The target is a CARD domain-containing protein from an unclassified Candidatus Bathyarchaeota archaeon.

Target sequence (possibly a single domain): MARGERRRLLEGIVVLIRDTTWKCGRVERTVLEFLRNDIKGRGRARIKDMLERLEADGHKRSEFLDAIKRLEKRRIVKIMMPDSA

Starting nanobody (each chain numbered sequentially): DVQLVESGGGLVQPGGSLRLSCAYSGSFINIIDVDWYRQAPGKERELVAGIKRNVFSDADSTNYADSVKGRFTISRDSAKNTVYLQMNSLKPEDTAVYYCNARNRLSLSPEEYWGQGTQVTVSS

A model of the two together, with the target as the first chain:
């Protein structure tokens, strides 16, 4: 994933589409657990909030973002960007 | 939600050993941070030891209060969802109610959970 793409992705919101852990790795399951624990029950979380909570930076940040993209590719989650209108 | 159950407290002579257990259950995939606290009569509750999971590697990191370094060891058995506090070379000053505290870092709410405590008494 390109550096500029990762920076833009940090402003995104992840939304749970299908609640499944089938063939999901540890970091992917971490993302899913955040979405399941959404206190407003909407199954969504801001990417920057999750990274901040996990104190993830450097390569950990990259691993987390890559996991989100893998979940998106499998249509388990959807990524919503600000100003996507 | 997370539920915590402490066990393993008791009466022991100075120089003896005890192992405390903190079993956790509930919505607990990647319960990451568990701390042991203690409170002696007439004193404030104080941090004794903590264990923090690195969600990216399954590795744990640990920290200890200066008063227990070298004598106490915190560890985790992930298969049993249990954190242990091995207490060696016990002193009368270690007498306290010991509490475990857990925080679910996989939630954006600032919730923490406490057990009911287990009594440790070090006396002749």
């Amino acid at each position: 994933m390109a550096r500029g793409e990762r920076r833009r992705l940090l402003e995104g919101i992840v939304v749970l589409i299908r609640d499944t852990t089938w063939k999901c790795g540890r970091v992917e399951r971490t993302v899913l657990e955040f979405l399941r624990n959404d206190i407003k029950g909407r199954g969504r979380a801001r990417i920057k909030d999750m990274l901040e909570r996990l104190e993830a930076d450097g390569h950990k940040r990259s691993e987390f973002l890559d996991a989100i993209k893998r979940l998106e590719k499998r249509r388990i989650v959807k990524i919503m960007m600000p100003d996507s209108a | 939600d997370v539920q915590l159950v402490e066990s393993g407290g008791g009466l022991v002579q100075p120089g003896g050993s005890l192992r405390l257990s903190c079993a956790y259950s509930g919505s607990f995939i990647n319960i990451i941070d568990v701390d042991w606290y203690r409170q002696a009569p007439g004193k404030e509750r104080e941090l004794v030891a903590g264990i923090k999971r690195n969600v990216f590697s399954d590795a744990d990191s640990t920290n200890y209060a200066d008063s227990v370094k070298g004598r106490f060891t915190i560890s985790r058995d992930s298969a049993k969802n249990t954190v242990y506090l091995q207490m060696n070379s016990l002193k009368p000053e270690d007498t306290a109610v010991y509490y475990c505290n857990a925080r679910n870092r996989l939630s954006l709410s600032p919730e923490e959970y406490w057990g009911q405590g287990t009594q440790v008494t070090v006396s002749s």

All structures and binding effects described here were computed rather than measured.

## Variant 1: I32T, N54L, V55D, R105Y

In the starting design, the first reference, V55 in CDR2 packed against target L54. Binder N54 grazed target K60, R105 in CDR3 grazed target F34, R53, L54 and E55, and I32 in CDR1 had no steady contact. Predicted binding was greatly reduced, with no reliable pose. Putting a charge against leucine may have been costly, though no edit was isolated.

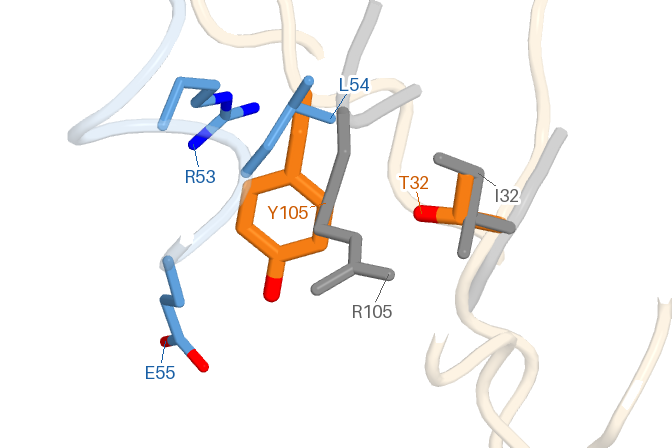
R105Y and I32T overlaid on the reference pose near target R53, L54 and E55, with old side chains gray, new ones orange and target residues blue. Only one of the repeated predictions is pictured each time, with dashes for its possible hydrogen bonds; the discussion ignores those that don't recur across predictions.

## Variant 2: V55M, D58H, R105A, L106I

Besides V55 and R105, these edits replaced D58, which formed a salt bridge with target R26, and L106, which lay against target E33 and F34 and made a backbone hydrogen bond to N37. The set was computed to be strongly unfavorable. No dependable pose emerged, perhaps partly because histidine lacks aspartate's negative charge.

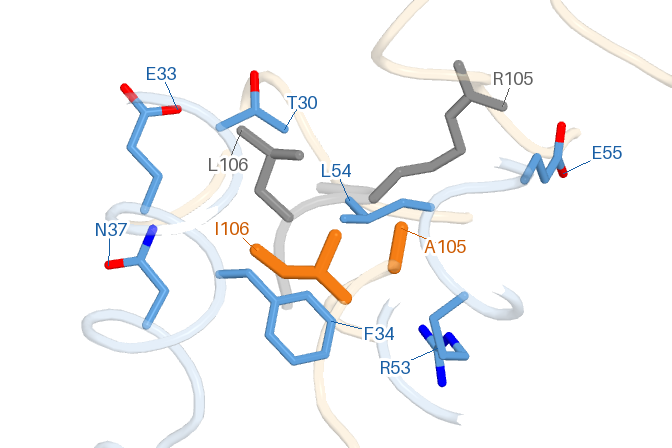
L106I and R105A near target E33, F34, N37 and R53.

## Variant 3: I29F, S57V, R105I, L106A

I29 in CDR1 only brushed target E33, S57 in CDR2 had no steady partner, and R105 and L106 both bordered target F34. Predicted binding was improved, and this became the reference.

F29 packed against target T21, R29, E33 and R36, while A106 kept leucine's contacts. V57 and I105 touched the target only lightly, and V55 gained a backbone hydrogen bond to target R26. The added aromatic surface may have helped, but the four edits cannot be credited separately.

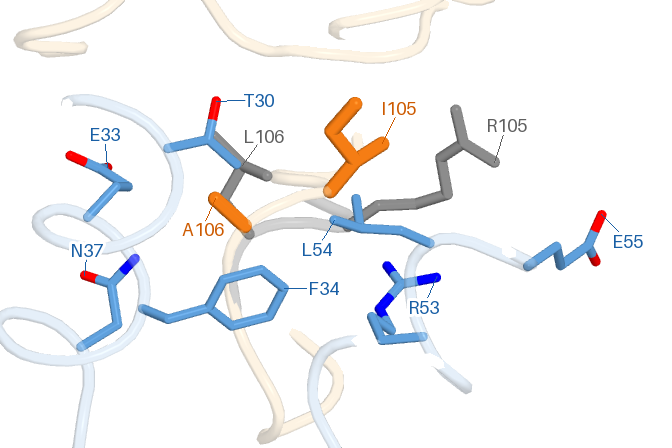
L106A and R105I near target E33, F34, N37 and R53.

## Variant 4: I31Y

I31 in CDR1 rested on target T30. Tyrosine was computed to be favorable and was carried forward. It reached target E33 as well as T30, and this wider coverage of the helix probably outweighed two losses: the V55 hydrogen bond to target R26 and the A106 packing on target F34.

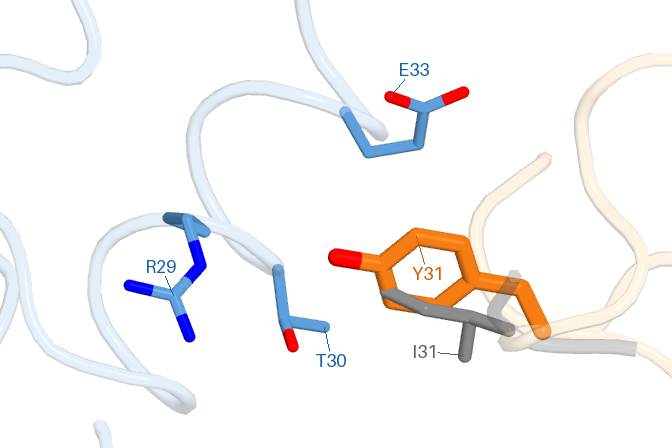
I31Y beside target R29, T30 and E33.

## Variant 5: Y31W, K52D, L108I, S109G

Y31 covered target T30 and E33, and K52 skimmed target E55. In CDR3, L108 lay against target F34, D49 and R53, and S109 against target I39. Predicted binding was sharply reduced, leaving the pose uncertain. Isoleucine's different branching and glycine's flexibility may have unsettled CDR3.

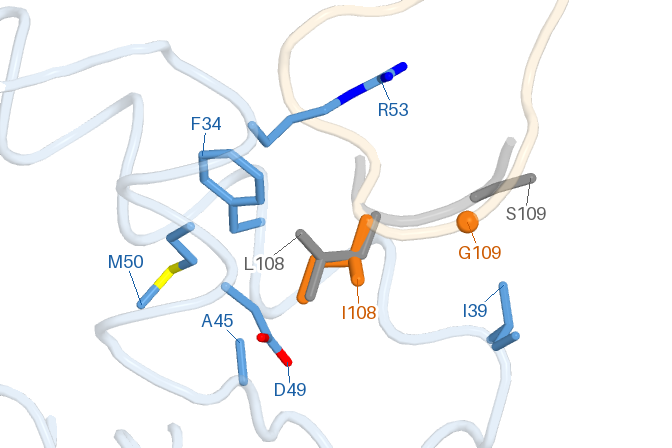
L108I and S109G overlaid on the reference pose near target F34, I39, D49 and R53.

## Variant 6: N54K, F56W, D58Q, L108I

F56 in CDR2 nestled among target V27, L54, A56, K60, E63 and F64. Binder N54 grazed target K60, D58 met target R26, and L108 met target F34, D49 and R53. The combination was computed to be highly unfavorable and could not be placed reliably. Tryptophan may have been too bulky for the phenylalanine site.

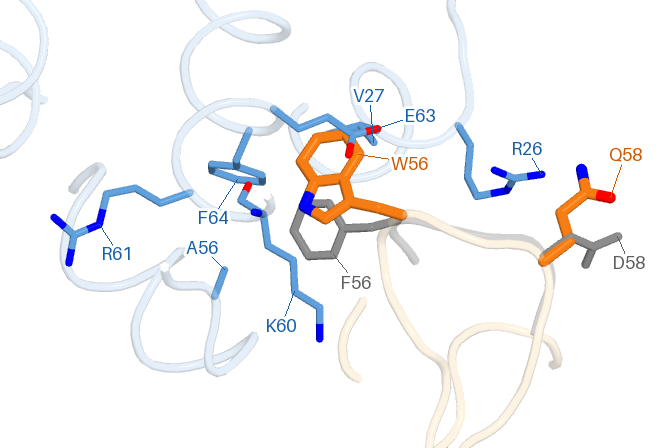
F56W and D58Q overlaid on the reference pose near target R26, V27, K60 and F64.

## Variant 7: V55L, F56L, R103Y, S107G

Next to F56, V55 touched target T30 and L54. R103 skimmed target R53, while S107 packed against target N37 and made a backbone hydrogen bond to R53. Predicted binding was much reduced, without a trustworthy pose. The leucines preserved hydrophobicity, so altered shape or the CDR3 edits may have been responsible.

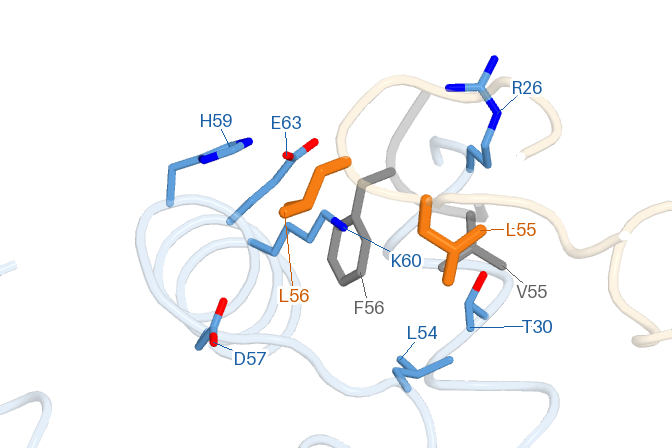
F56L and V55L overlaid on the reference pose near target T30, L54 and K60.

## Variant 8: Y31D, F56R, V57P, I105T

Y31 and F56 supplied aromatic packing, whereas V57 merely brushed target R26, and I105 target F34, R53 and L54. Replacing them was computed to be very unfavorable. No clear pose resulted, and arginine plausibly suited the largely nonpolar F56 site poorly.

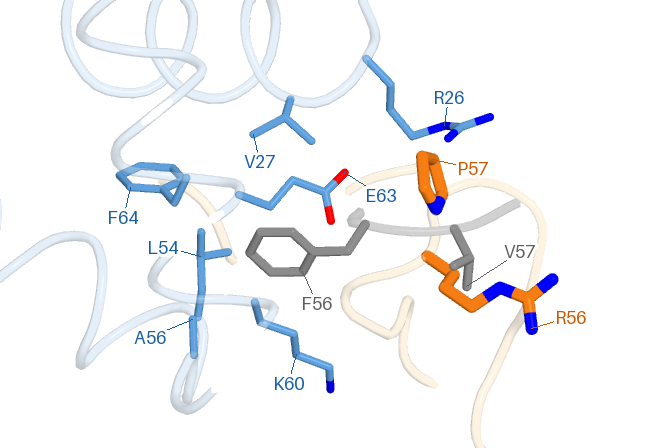
F56R and V57P overlaid on the reference pose near target R26, V27, L54 and F64.

## Variant 9: Y31W

This time only Y31, lying on target T30 and E33, changed. Predicted binding was greatly reduced, and the pose was unresolved. Aromatic character alone was apparently insufficient, perhaps because the larger indole ring fitted badly.

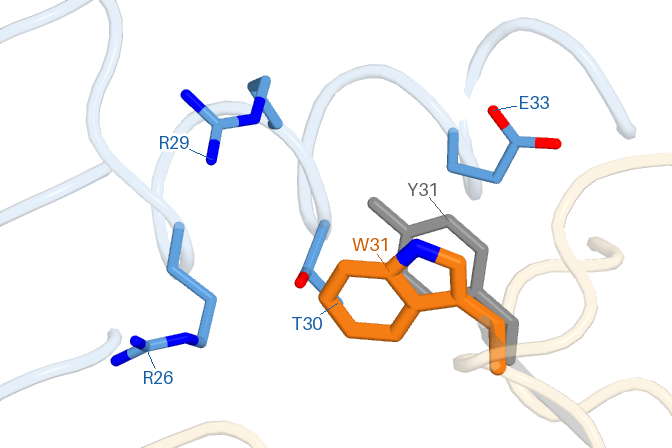
Y31W overlaid on the reference pose near target T30 and E33.

## Variant 10: Y31H, V55N, V57D, S109Q

Y31 and V55 shared target T30, V57 grazed target R26, and S109 touched target I39. These edits were computed to be strongly unfavorable. The nanobody took a different pose, with H31 and N55 both against target V15 and R44. Both formed new hydrogen bonds, which seemingly could not make up for the original interface.

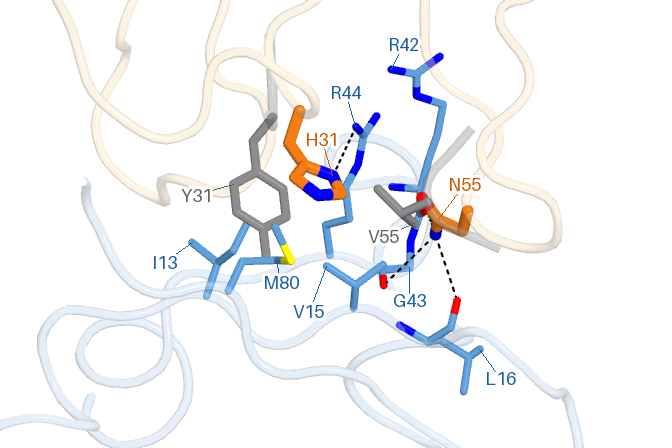
V55N and Y31H near target I13, V15, R44 and M80, with the reference binder overlaid on the variant's pose.

## Variant 11: Y31T, V57Q, D58W, A106Y

Y31 and A106 both touched target E33, with A106 also bonded through its backbone to target N37. V57 and D58 lay by target R26. Predicted binding was severely reduced, and no convincing pose remained. Two large rings in place of small side chains may have crowded the interface.

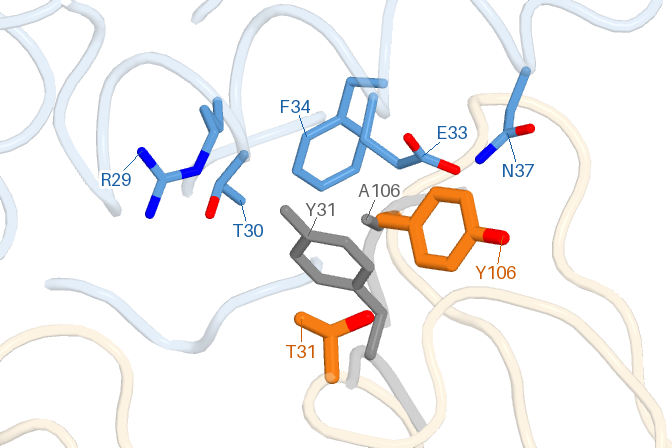
A106Y and Y31T overlaid on the reference pose near target T30, E33 and N37.

## Variant 12: V55S

V55 sat against target T30 and L54. Serine was computed to be highly unfavorable, giving no reliable pose. A small hydroxyl side chain probably could not replace valine's nonpolar packing.

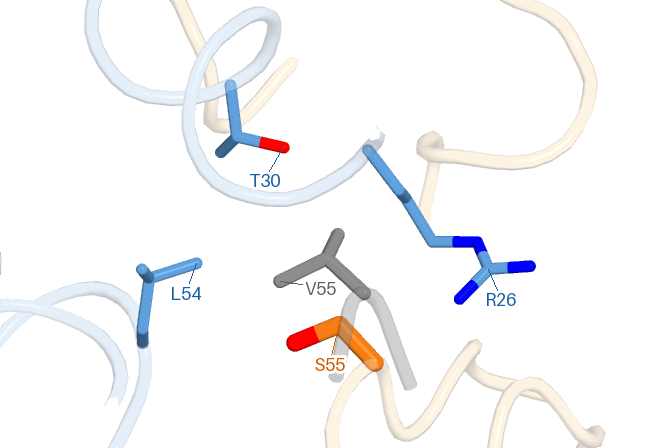
V55S overlaid on the reference pose near target R26, T30 and L54.

## Variant 13: S107T

S107 touched target N37 and made a backbone hydrogen bond to target R53. With threonine, predicted binding was greatly reduced. Both interactions persisted, so the contacts do not explain the cost of the extra methyl group.

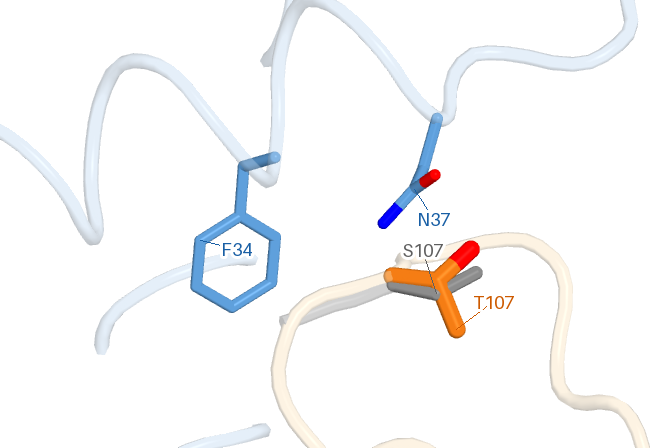
S107T beside target F34 and N37.

## Variant 14: Y31R

Arginine replaced the ring that covered target T30 and E33. The edit was computed to be very unfavorable, and the pose was uncertain. Any attraction to the glutamate apparently failed to compensate for tyrosine's packing.

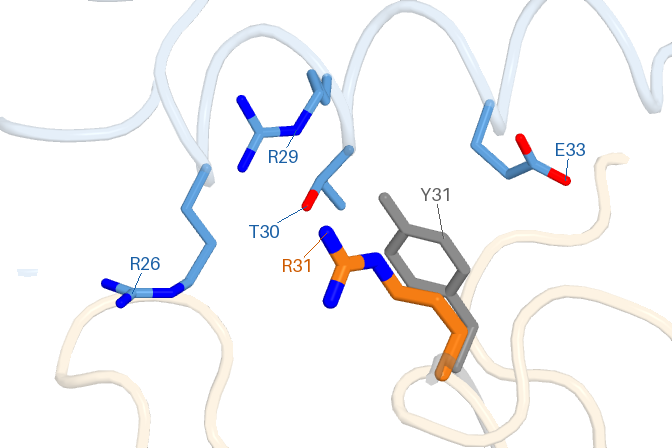
Y31R overlaid on the reference pose near target R29, T30 and E33.

## Variant 15: N104F

N104 in CDR3 made a backbone hydrogen bond to target R53. Phenylalanine sharply reduced predicted binding and left no dependable pose. Backbone bonds depend on loop shape, which a bulky ring may have distorted.

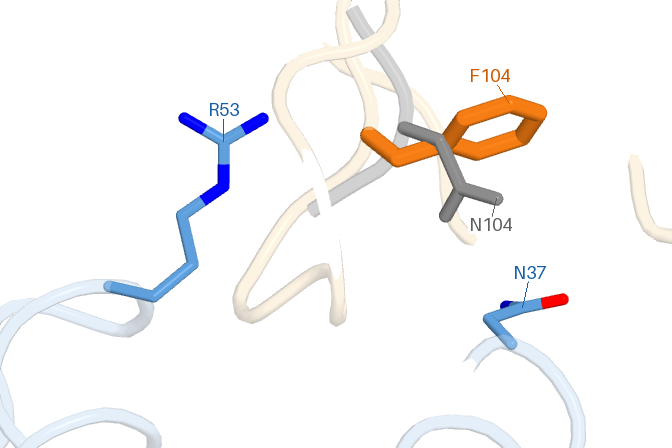
N104F overlaid on the reference pose near target N37 and R53.

## Variant 16: Y31E

Glutamate took the place of Y31 over target T30 and E33. This was computed to be strongly unfavorable, with no settled pose. Repulsion from target E33 is possible, but since arginine also fared badly, losing tyrosine's fit is the simpler inference.

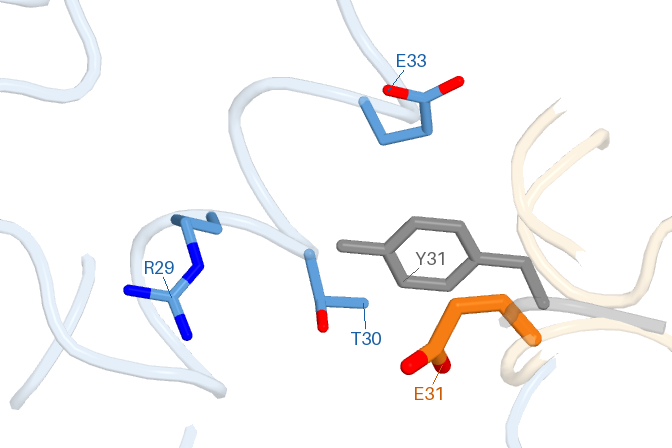
Y31E overlaid on the reference pose near target R29, T30 and E33.

## Variant 17: S107L

S107, the partner of target N37 and R53, became leucine. Predicted binding was much reduced, and the nanobody could not be placed confidently. Together with threonine, this suggested little tolerance for anything larger than serine.

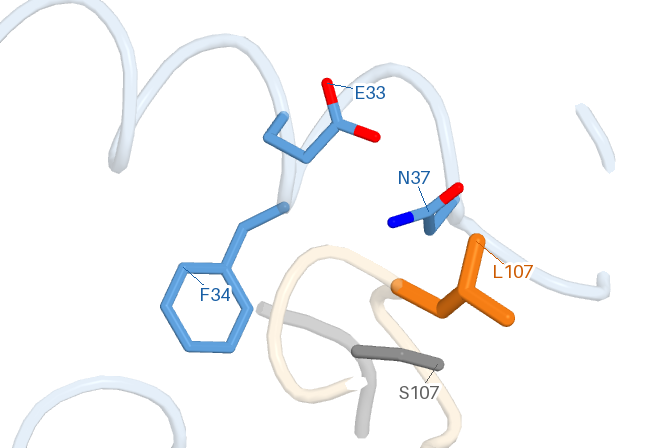
S107L overlaid on the reference pose near target E33, F34 and N37.

## Variant 18: F28A

F28 in CDR1 made only glancing contact with target E33. Alanine improved predicted binding, and this variant became the reference. A28 remained peripheral, but A106 regained its packing on target F34, while R103 came close to the like-charged target R53. The benefit was probably indirect, perhaps through a small adjustment of the loops.

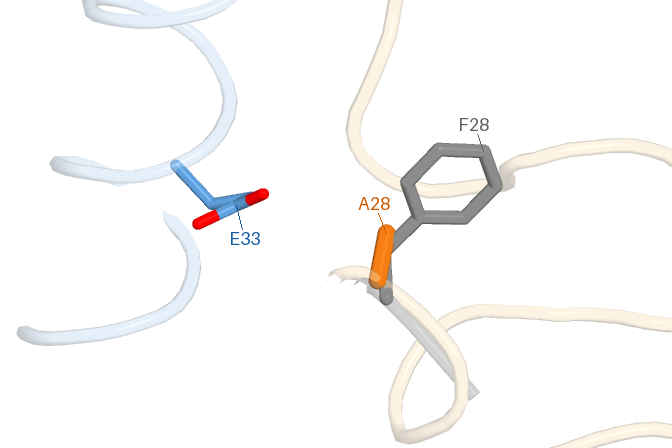
F28A beside target E33.

## Variant 19: A28F, Y31R, F56Y, I105H

A28 and I105 touched the target lightly, Y31 covered target T30 and E33, and F56 filled the site around target V27 and F64. The set was computed to be highly unfavorable and gave no reliable pose. It undid a helpful edit and repeated the damaging Y31R, so the effects of F56Y and I105H remained unknown.

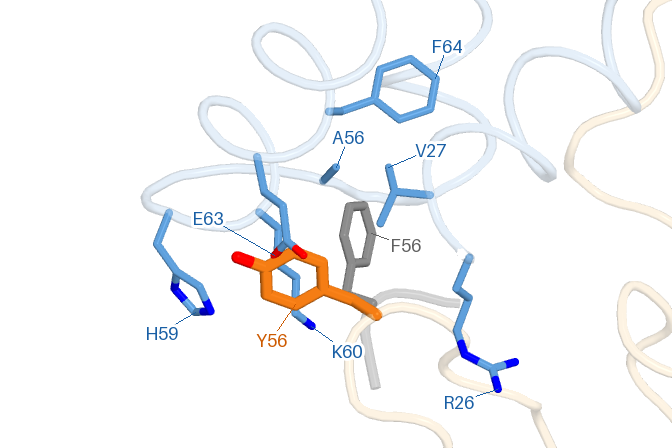
F56Y overlaid on the reference pose near target V27, K60, E63 and F64.

## What the predictions favor

The best design was variant 18, carrying F28A, I29F, I31Y, S57V, R105I and L106A. Its predicted binding was greatly improved over the start, and its interface was modelled with confidence.

Final sequence: DVQLVESGGGLVQPGGSLRLSCAYSGSAFNYIDVDWYRQAPGKERELVAGIKRNVFVDADSTNYADSVKGRFTISRDSAKNTVYLQMNSLKPEDTAVYYCNARNIASLSPEEYWGQGTQVTVSS

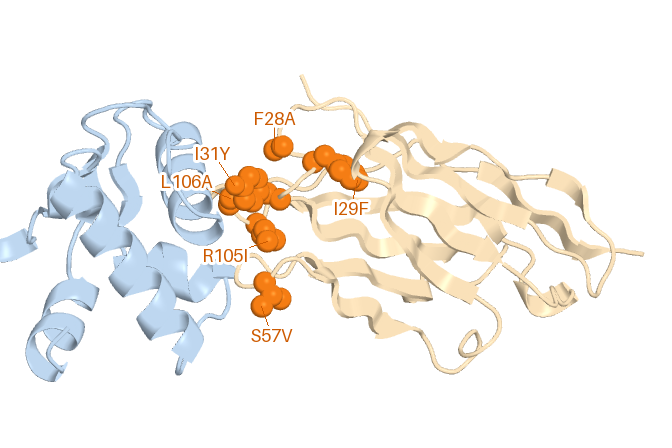
The final complex, with the target pale blue, the binder pale orange and side chains that differ from the start as orange spheres.

On this mostly helical target surface, the predictions favor closely fitted side chains. Single edits support tyrosine at binder position 31 against target T30 and E33, nonpolar valine at 55 against target T30 and L54, and alanine over phenylalanine at 28. They also favor compact, polar N104 and S107, whose backbones bonded to target R53.

Other preferences rest on contacts and combined edits, so they are less certain: aromatic F56 among target V27, L54 and F64, acidic D58 opposite target R26, small A106 and hydrophobic L108 on target F34, and small S109 by target I39 and R53.

The predictions argue against charge or tryptophan at binder position 31, polar residues at 55, a bulky ring at 104, and even modest enlargement at 107. They also discourage replacing several well-packed residues at once.